A nanobody against an ArnR1-like winged helix-turn-helix protein

The starting design was a 112-residue nanobody, modelled against an ArnR1-like winged helix-turn-helix domain-containing protein from Lentisphaera. It sat across a largely hydrophobic surface of helices and loops, using framework residues as well as its CDRs.

Target sequence, possibly a single domain of the protein: MNDELYRQQIEGLDYQHFLVLYWTMVAEDKREGYNITNVFDDLKLSGVTRTKQSAVSYVETLKYLQFIELREQRNRKSLYLTEHGAKALMRLGEKFDILKSNYLETVK

Starting nanobody sequence: EVQLVESGGGLVQAGGSLRLSCVASGITANVDFMAWYRQPPGNERDWVATILGGVTKYADSVKGRFTVSRDNAKNTLYLQMNSLEPEDTATYYCWDILLKIWGQGTLVTVSS

Predicted starting complex, target first:
Amino acid sequence: MNDELYRQQIEGLDYQHFLVLYWTMVAEDKREGYNITNVFDDLKLSGVTRTKQSAVSYVETLKYLQFIELREQRNRKSLYLTEHGAKALMRLGEKFDILKSNYLETVK
Amino acid sequence: EVQLVESGGGLVQAGGSLRLSCVASGITANVDFMAWYRQPPGNERDWVATILGGVTKYADSVKGRFTVSRDNAKNTLYLQMNSLEPEDTATYYCWDILLKIWGQGTLVTVSS
Repeated sequence: MNDELYRQQIEGLDYQHFLVLYWTMVAEDKREGYNITNVFDDLKLSGVTRTKQSAVSYVETLKYLQFIELREQRNRKSLYLTEHGAKALMRLGEKFDILKSNYLETVK
Repeated sequence: EVQLVESGGGLVQAGGSLRLSCVASGITANVDFMAWYRQPPGNERDWVATILGGVTKYADSVKGRFTVSRDNAKNTLYLQMNSLEPEDTATYYCWDILLKIWGQGTLVTVSS
């Protein structure tokens, strides 16, 4: 039951959500803050979106699903993966066939 | 370490074609999440094209003229540039979207 709902949540996500989760994981591993402005800058630089509203929408979706949370860090709110979010990232990596690449191994 | 090295730049007449290559070396296994940028002389880097697995996107200024492709066996990303115009003159860079690293760049000059 829970596994089927979780699978449906993952299947509703796309490259944009994967990128946000991935970059959040990378920032946590490097002990760096990662906020909504960073998400927007990275998505824009990657050619994924031109608007901050889209970046906010992707982050709000992930927050609503409880895959990420926002925490106060030096007067700014930063994104962090939840346990569910870390599992979602791994399953999205499988969906996009990324686990066969060095990308996830480069970032523990 | 992961390194990106662009090549294939040069001087070409307007209307001509070039194919740029971006070779990824190091611990990366493929070139699935990549972008091409260009920096005209004296200007900022402009987005040209993106590949996200099986999906490609292009800047309006290059749609129909430029095509991104890849060869994962060689860890190489390509940019096929056709119908080149003087406005395409720039240093072209590849960008690894996941690792957020740039290549060194390759210069393309399009003469009138």

Residues are numbered sequentially along each chain, without an antibody numbering scheme. The structures and the effect of every substitution came from computational prediction, not from measurement.

In CDR1, Phe33 lay against the target's Tyr15, Phe18, Leu19 and Ile98. In CDR3, Ile97 and Leu98 covered target Phe18, Leu19, Tyr22, Trp23 and Tyr103, while Lys100 formed a salt bridge with target Asp42. The framework and CDR2 met the target's Leu45 to Val48 segment, with the binder's Tyr37, Thr50 and Lys57 hydrogen bonding to its backbone.

The first candidate combined I27P in CDR1 with L98F in CDR3 and ranked lower than the start. Binder position 27 only grazed target Asn102 with either side chain. The new Phe98 kept leucine's partners and added target Leu19, but the binder's Phe33 lost target Phe18. The larger ring may have crowded the site, though the proline could also have strained CDR1.

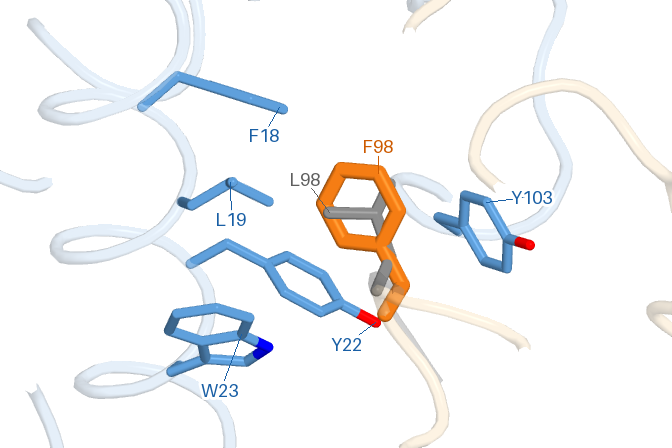
L98F beside target Phe18, Leu19, Tyr22, Trp23 and Tyr103, with the old side chain gray, the new one orange and the target's residues blue. These views use one predicted model apiece and draw its polar contacts as dashes; a bond that most other predictions lack is treated as absent in the text.

I27R and T28N, both in CDR1, left the ranking essentially unchanged. Arg27 found no lasting partner, while Asn28 rested against target Asn102, which threonine had only brushed. This edge of the interface appeared to tolerate polar side chains, but the start remained the running best.

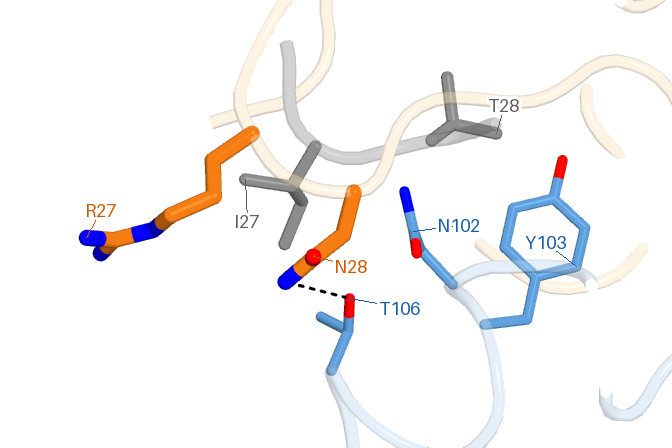
I27R and T28N near target Asn102, Tyr103 and Thr106.

A29S also ranked level with the start and was not kept. This CDR1 position exchanged a glancing contact with target Asn102 for one with target Ser101, and the added hydroxyl gained no hydrogen bond to the target.

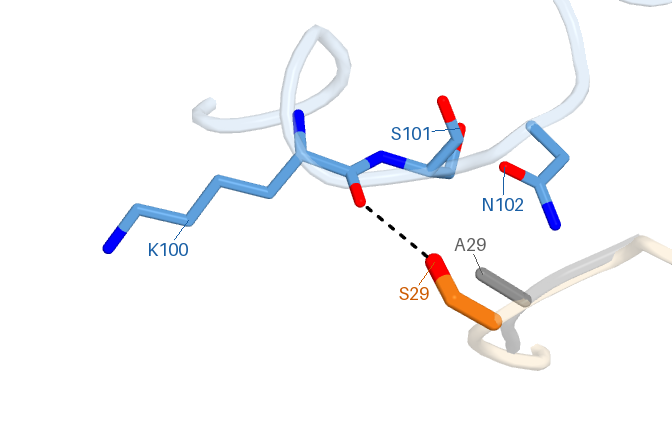
A29S near target Lys100, Ser101 and Asn102.

With D32Y in CDR1 and L52M in CDR2, predicted affinity increased, and this candidate became the running best. Asp32 had made no stable contact, whereas Tyr32 lay against target Ile98 and hydrogen bonded to the backbone of target Asp97. Tyrosine suits such a site because it offers both a nonpolar ring and a hydroxyl. Met52 kept leucine's packing against target Tyr15 and Val48, though not its backbone hydrogen bond to Tyr15. Elsewhere, the binder's Leu98 gained target Leu19, and its Trp102 left target Leu45. Either substitution could have supplied the gain.

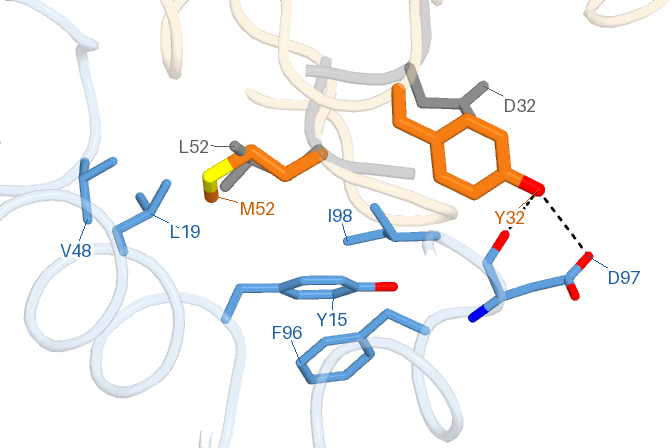
D32Y and L52M among target Tyr15, Leu19, Val48, Phe96, Asp97 and Ile98.

The candidate carrying N30L in CDR1 and K100N in CDR3 underperformed the running best in silico. Position 30 stayed peripheral, but the shorter, neutral Asn100 lost lysine's salt bridge to target Asp42 and its contact with target Trp23. The pose shifted, and the binder's Ile97 lost its hold on target Leu19 and its backbone hydrogen bond to Trp23. A new salt bridge between binder Asp60 and target Arg50 evidently did not compensate. Removing the lysine was the likelier cause, although it was not tested alone.

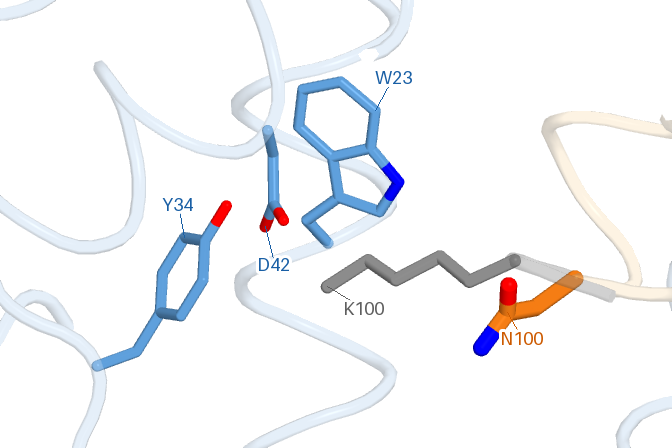
K100N near target Trp23, Tyr34 and Asp42.

T50M in CDR2 ranked far lower, and the complex could no longer be modelled with confidence. Thr50 had hydrogen bonded to the backbone of target Ser46. Methionine has no hydroxyl and is considerably longer, so it probably both removed that bond and obstructed a close approach.

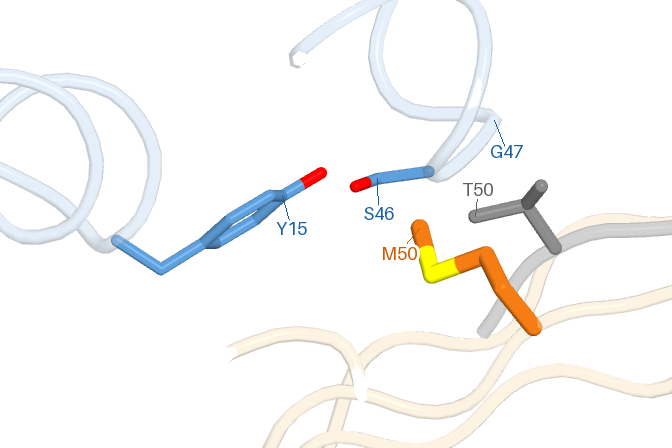
T50M near target Tyr15, Ser46 and Gly47.

L99V in CDR3 made no appreciable difference to predicted affinity and was set aside. Both side chains merely skimmed target Tyr22, so shortening the leucine sacrificed little. A hydrogen bond appeared between the binder's Tyr32 and the backbone of target Phe96, without apparent benefit.

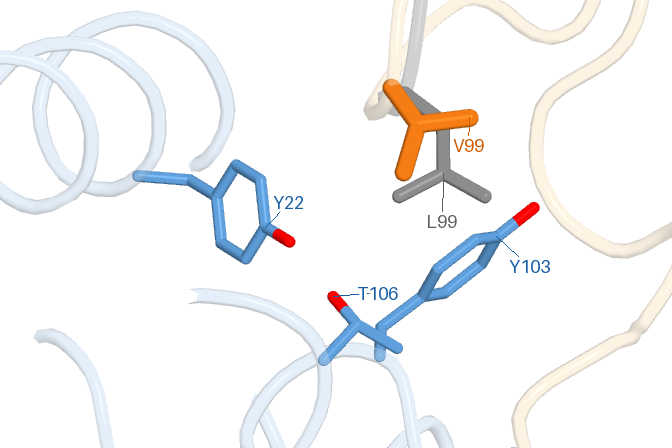
L99V near target Tyr22, Tyr103 and Thr106.

K57Y in CDR2 outperformed the running best in silico and was carried forward. Lysine had hydrogen bonded to the backbone of target Gly47 and Val48, whereas tyrosine lay against Val48. The binder's Thr50 also reached that valine, and its Trp95 gained a hydrogen bond to the backbone of target Leu45, although some contacts with target Tyr15 and Trp23 lapsed. Covering the nonpolar valine seemed to be worth more than polar bonds from a flexible lysine.

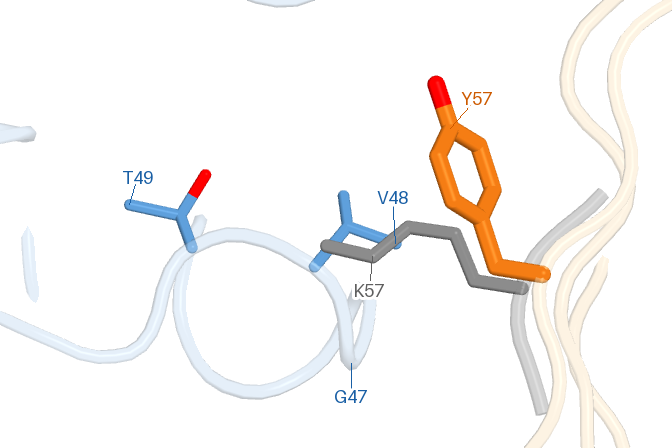
K57Y beside target Gly47, Val48 and Thr49.

Predicted affinity decreased with V55Y, also in CDR2. Valine had scarcely reached target Tyr15, and the new ring packed against it. The contacts did not explain the decline, but they showed that an added aromatic contact need not improve a design.

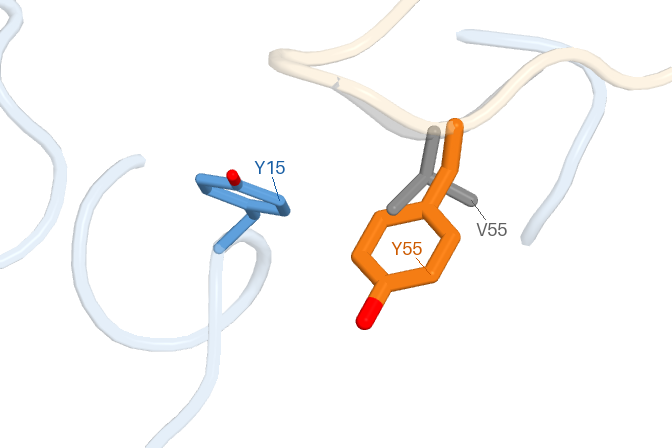
V55Y beside target Tyr15.

Pairing F33Y in CDR1 with L98F in CDR3 produced a candidate that ranked far lower and had no reliable binding mode. Phe33 had nestled among target Tyr15, Phe18, Leu19 and Ile98, and the binder's Leu98 against target Leu19 and Tyr22. Since Phe98 had earlier been compatible with a defined complex, suspicion fell on the Tyr33 hydroxyl, which would be costly to bury among nonpolar groups. The two enlargements might also have been harmful in combination.

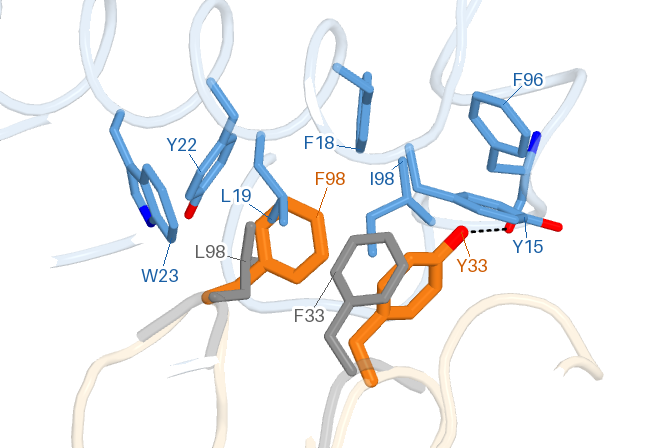
F33Y and L98F among target Tyr15, Phe18, Leu19, Tyr22, Trp23, Phe96 and Ile98.

The reversion Y32D, made together with L98V, ranked about the same as the running best and was not adopted. Asp32 gave up tyrosine's contacts with target Phe96 and Ile98. Val98 kept target Tyr22 but traded Leu19 for Tyr103, while the binder's Phe33 lost target Phe18 and Leu19. New contacts from binder Ile27 and Leu99 to target Asn102 and Tyr103, respectively, may have offset these losses. Tyr32 was therefore dispensable, at least alongside Val98.

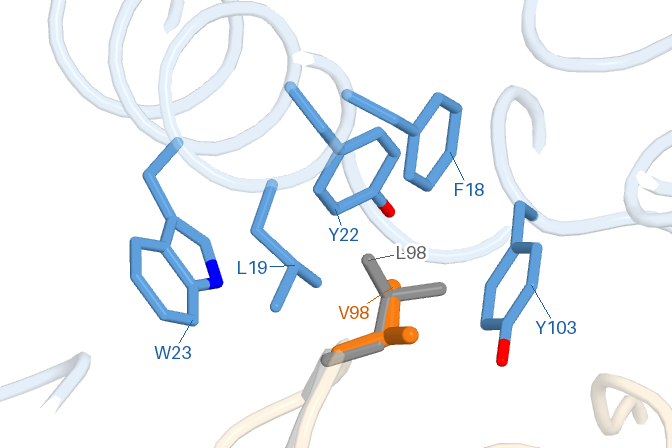
L98V among target Phe18, Leu19, Tyr22, Trp23 and Tyr103.

L98I, made alone, underperformed in silico. The isoleucine retained leucine's contacts with target Leu19 and Tyr22 and its backbone hydrogen bond to Trp23, and it added Tyr103. These contacts offered no explanation. A subtle difference in fit was possible, but branching near the backbone could not simply be blamed, because valine had been tolerated in the preceding pair.

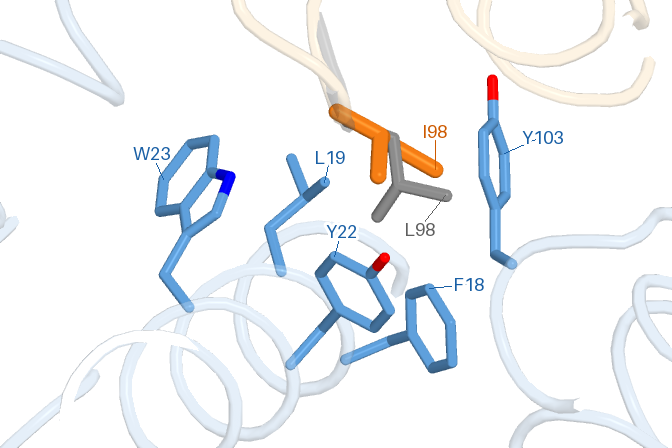
L98I among target Phe18, Leu19, Tyr22, Trp23 and Tyr103.

L98N likewise ranked lower than the running best. Asparagine lost target Leu19, kept Tyr22 and the backbone bond to Trp23, and hydrogen bonded to Tyr103. That new bond may not have repaid the cost of drawing an amide out of water onto a hydrophobic surface.

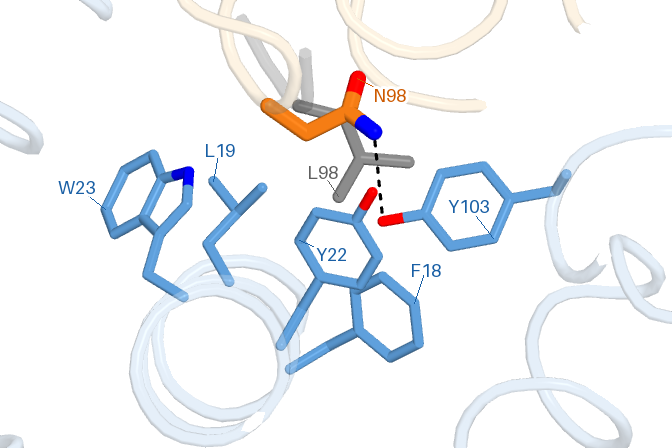
L98N among target Phe18, Leu19, Tyr22, Trp23 and Tyr103.

T28N in CDR1 and G54D in CDR2 together increased predicted affinity, and both entered the running best. Asn28 gave up threonine's contact with target Thr106 and only brushed Asn102 and Tyr103, while Asp54, like glycine, hardly met target Tyr15. The binder's Met52 lost target Val48, and its Trp95 lost the hydrogen bond to target Leu45. The contacts thus did not account for the improvement. T28N had been neutral in an earlier pairing, but the background differed, so G54D could not be given sole credit.

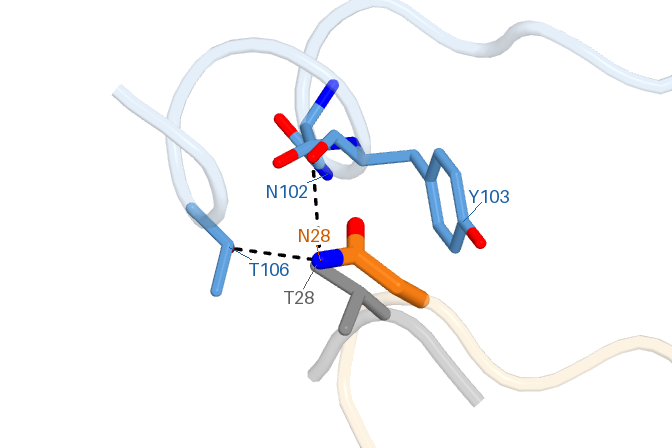
T28N near target Asn102, Tyr103 and Thr106.

N30I in CDR1 with W95V in CDR3 left predicted affinity about where it was, and neither was retained. Asn30 had only grazed target Ile98, whereas Ile30 lay against Ile98, Ser101 and Tyr103 and made a backbone hydrogen bond to Tyr103. Val95 still touched target Leu45, but with a much smaller side chain than tryptophan. A gain at one site may have cancelled a loss at the other.

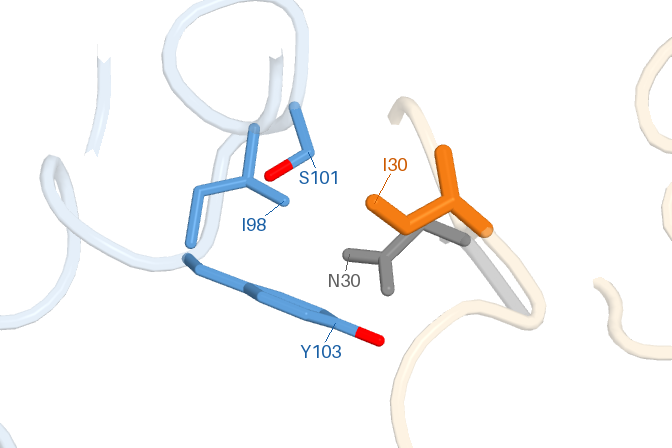
N30I beside target Ile98, Ser101 and Tyr103.

A35Y, at the end of CDR1, ranked far lower and yielded no trustworthy model of the complex. Ala35 had made only faint contact with target Ser46. Like the binder's Thr50, it faced a part of the target that probably left no room for a large side chain.

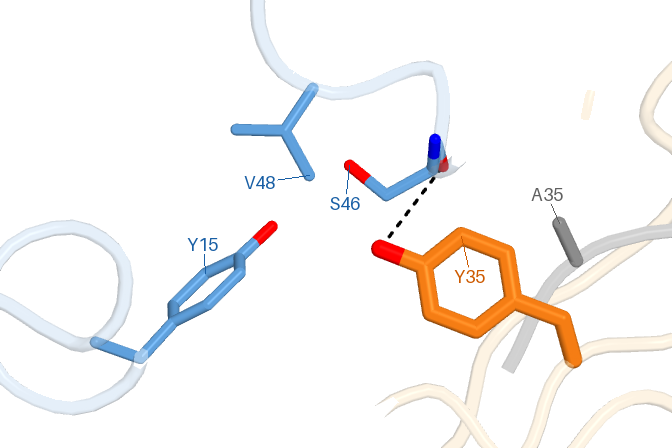
A35Y near target Tyr15, Ser46 and Val48.

The best design overall carried T28N, D32Y, L52M, G54D and K57Y. It ranked far higher than the start, and its interface was predicted with confidence.

Final nanobody sequence: EVQLVESGGGLVQAGGSLRLSCVASGINANVYFMAWYRQPPGNERDWVATIMGDVTYYADSVKGRFTVSRDNAKNTLYLQMNSLEPEDTATYYCWDILLKIWGQGTLVTVSS

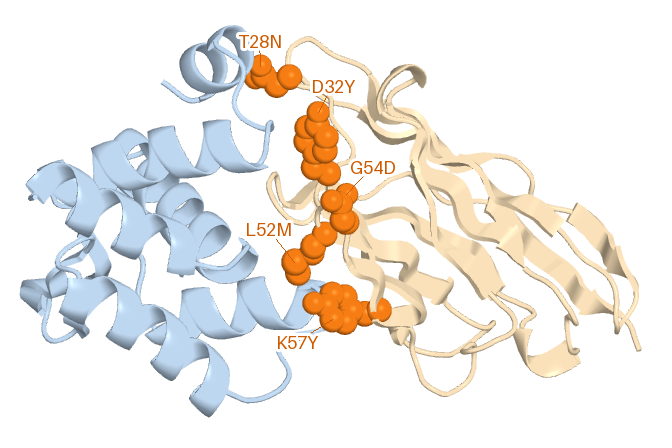
The whole final complex, with the target pale blue, the binder pale orange and the side chains that differ from the start as orange spheres.

Taken together, the predictions favored a binder with closely fitted nonpolar side chains over the target's Tyr15, Phe18, Leu19, Tyr22 and Trp23, supplied here by Phe33, Met52, Ile97 and Leu98. Along the target's Leu45 to Val48 segment, they favored a small hydrogen bond donor at binder position 50 and an aromatic ring at 57, with Tyr37, Trp47 and Trp95 completing the contact. Keeping binder Lys100 opposite target Asp42 also appeared useful, while the support for Tyr32, Met52, Asn28 and Asp54 came only from paired substitutions. The changes to avoid were bulk at binder positions 35 and 50, tyrosine at 55, isoleucine or asparagine at 98 and, less certainly, phenylalanine at 98 or an added hydroxyl at 33.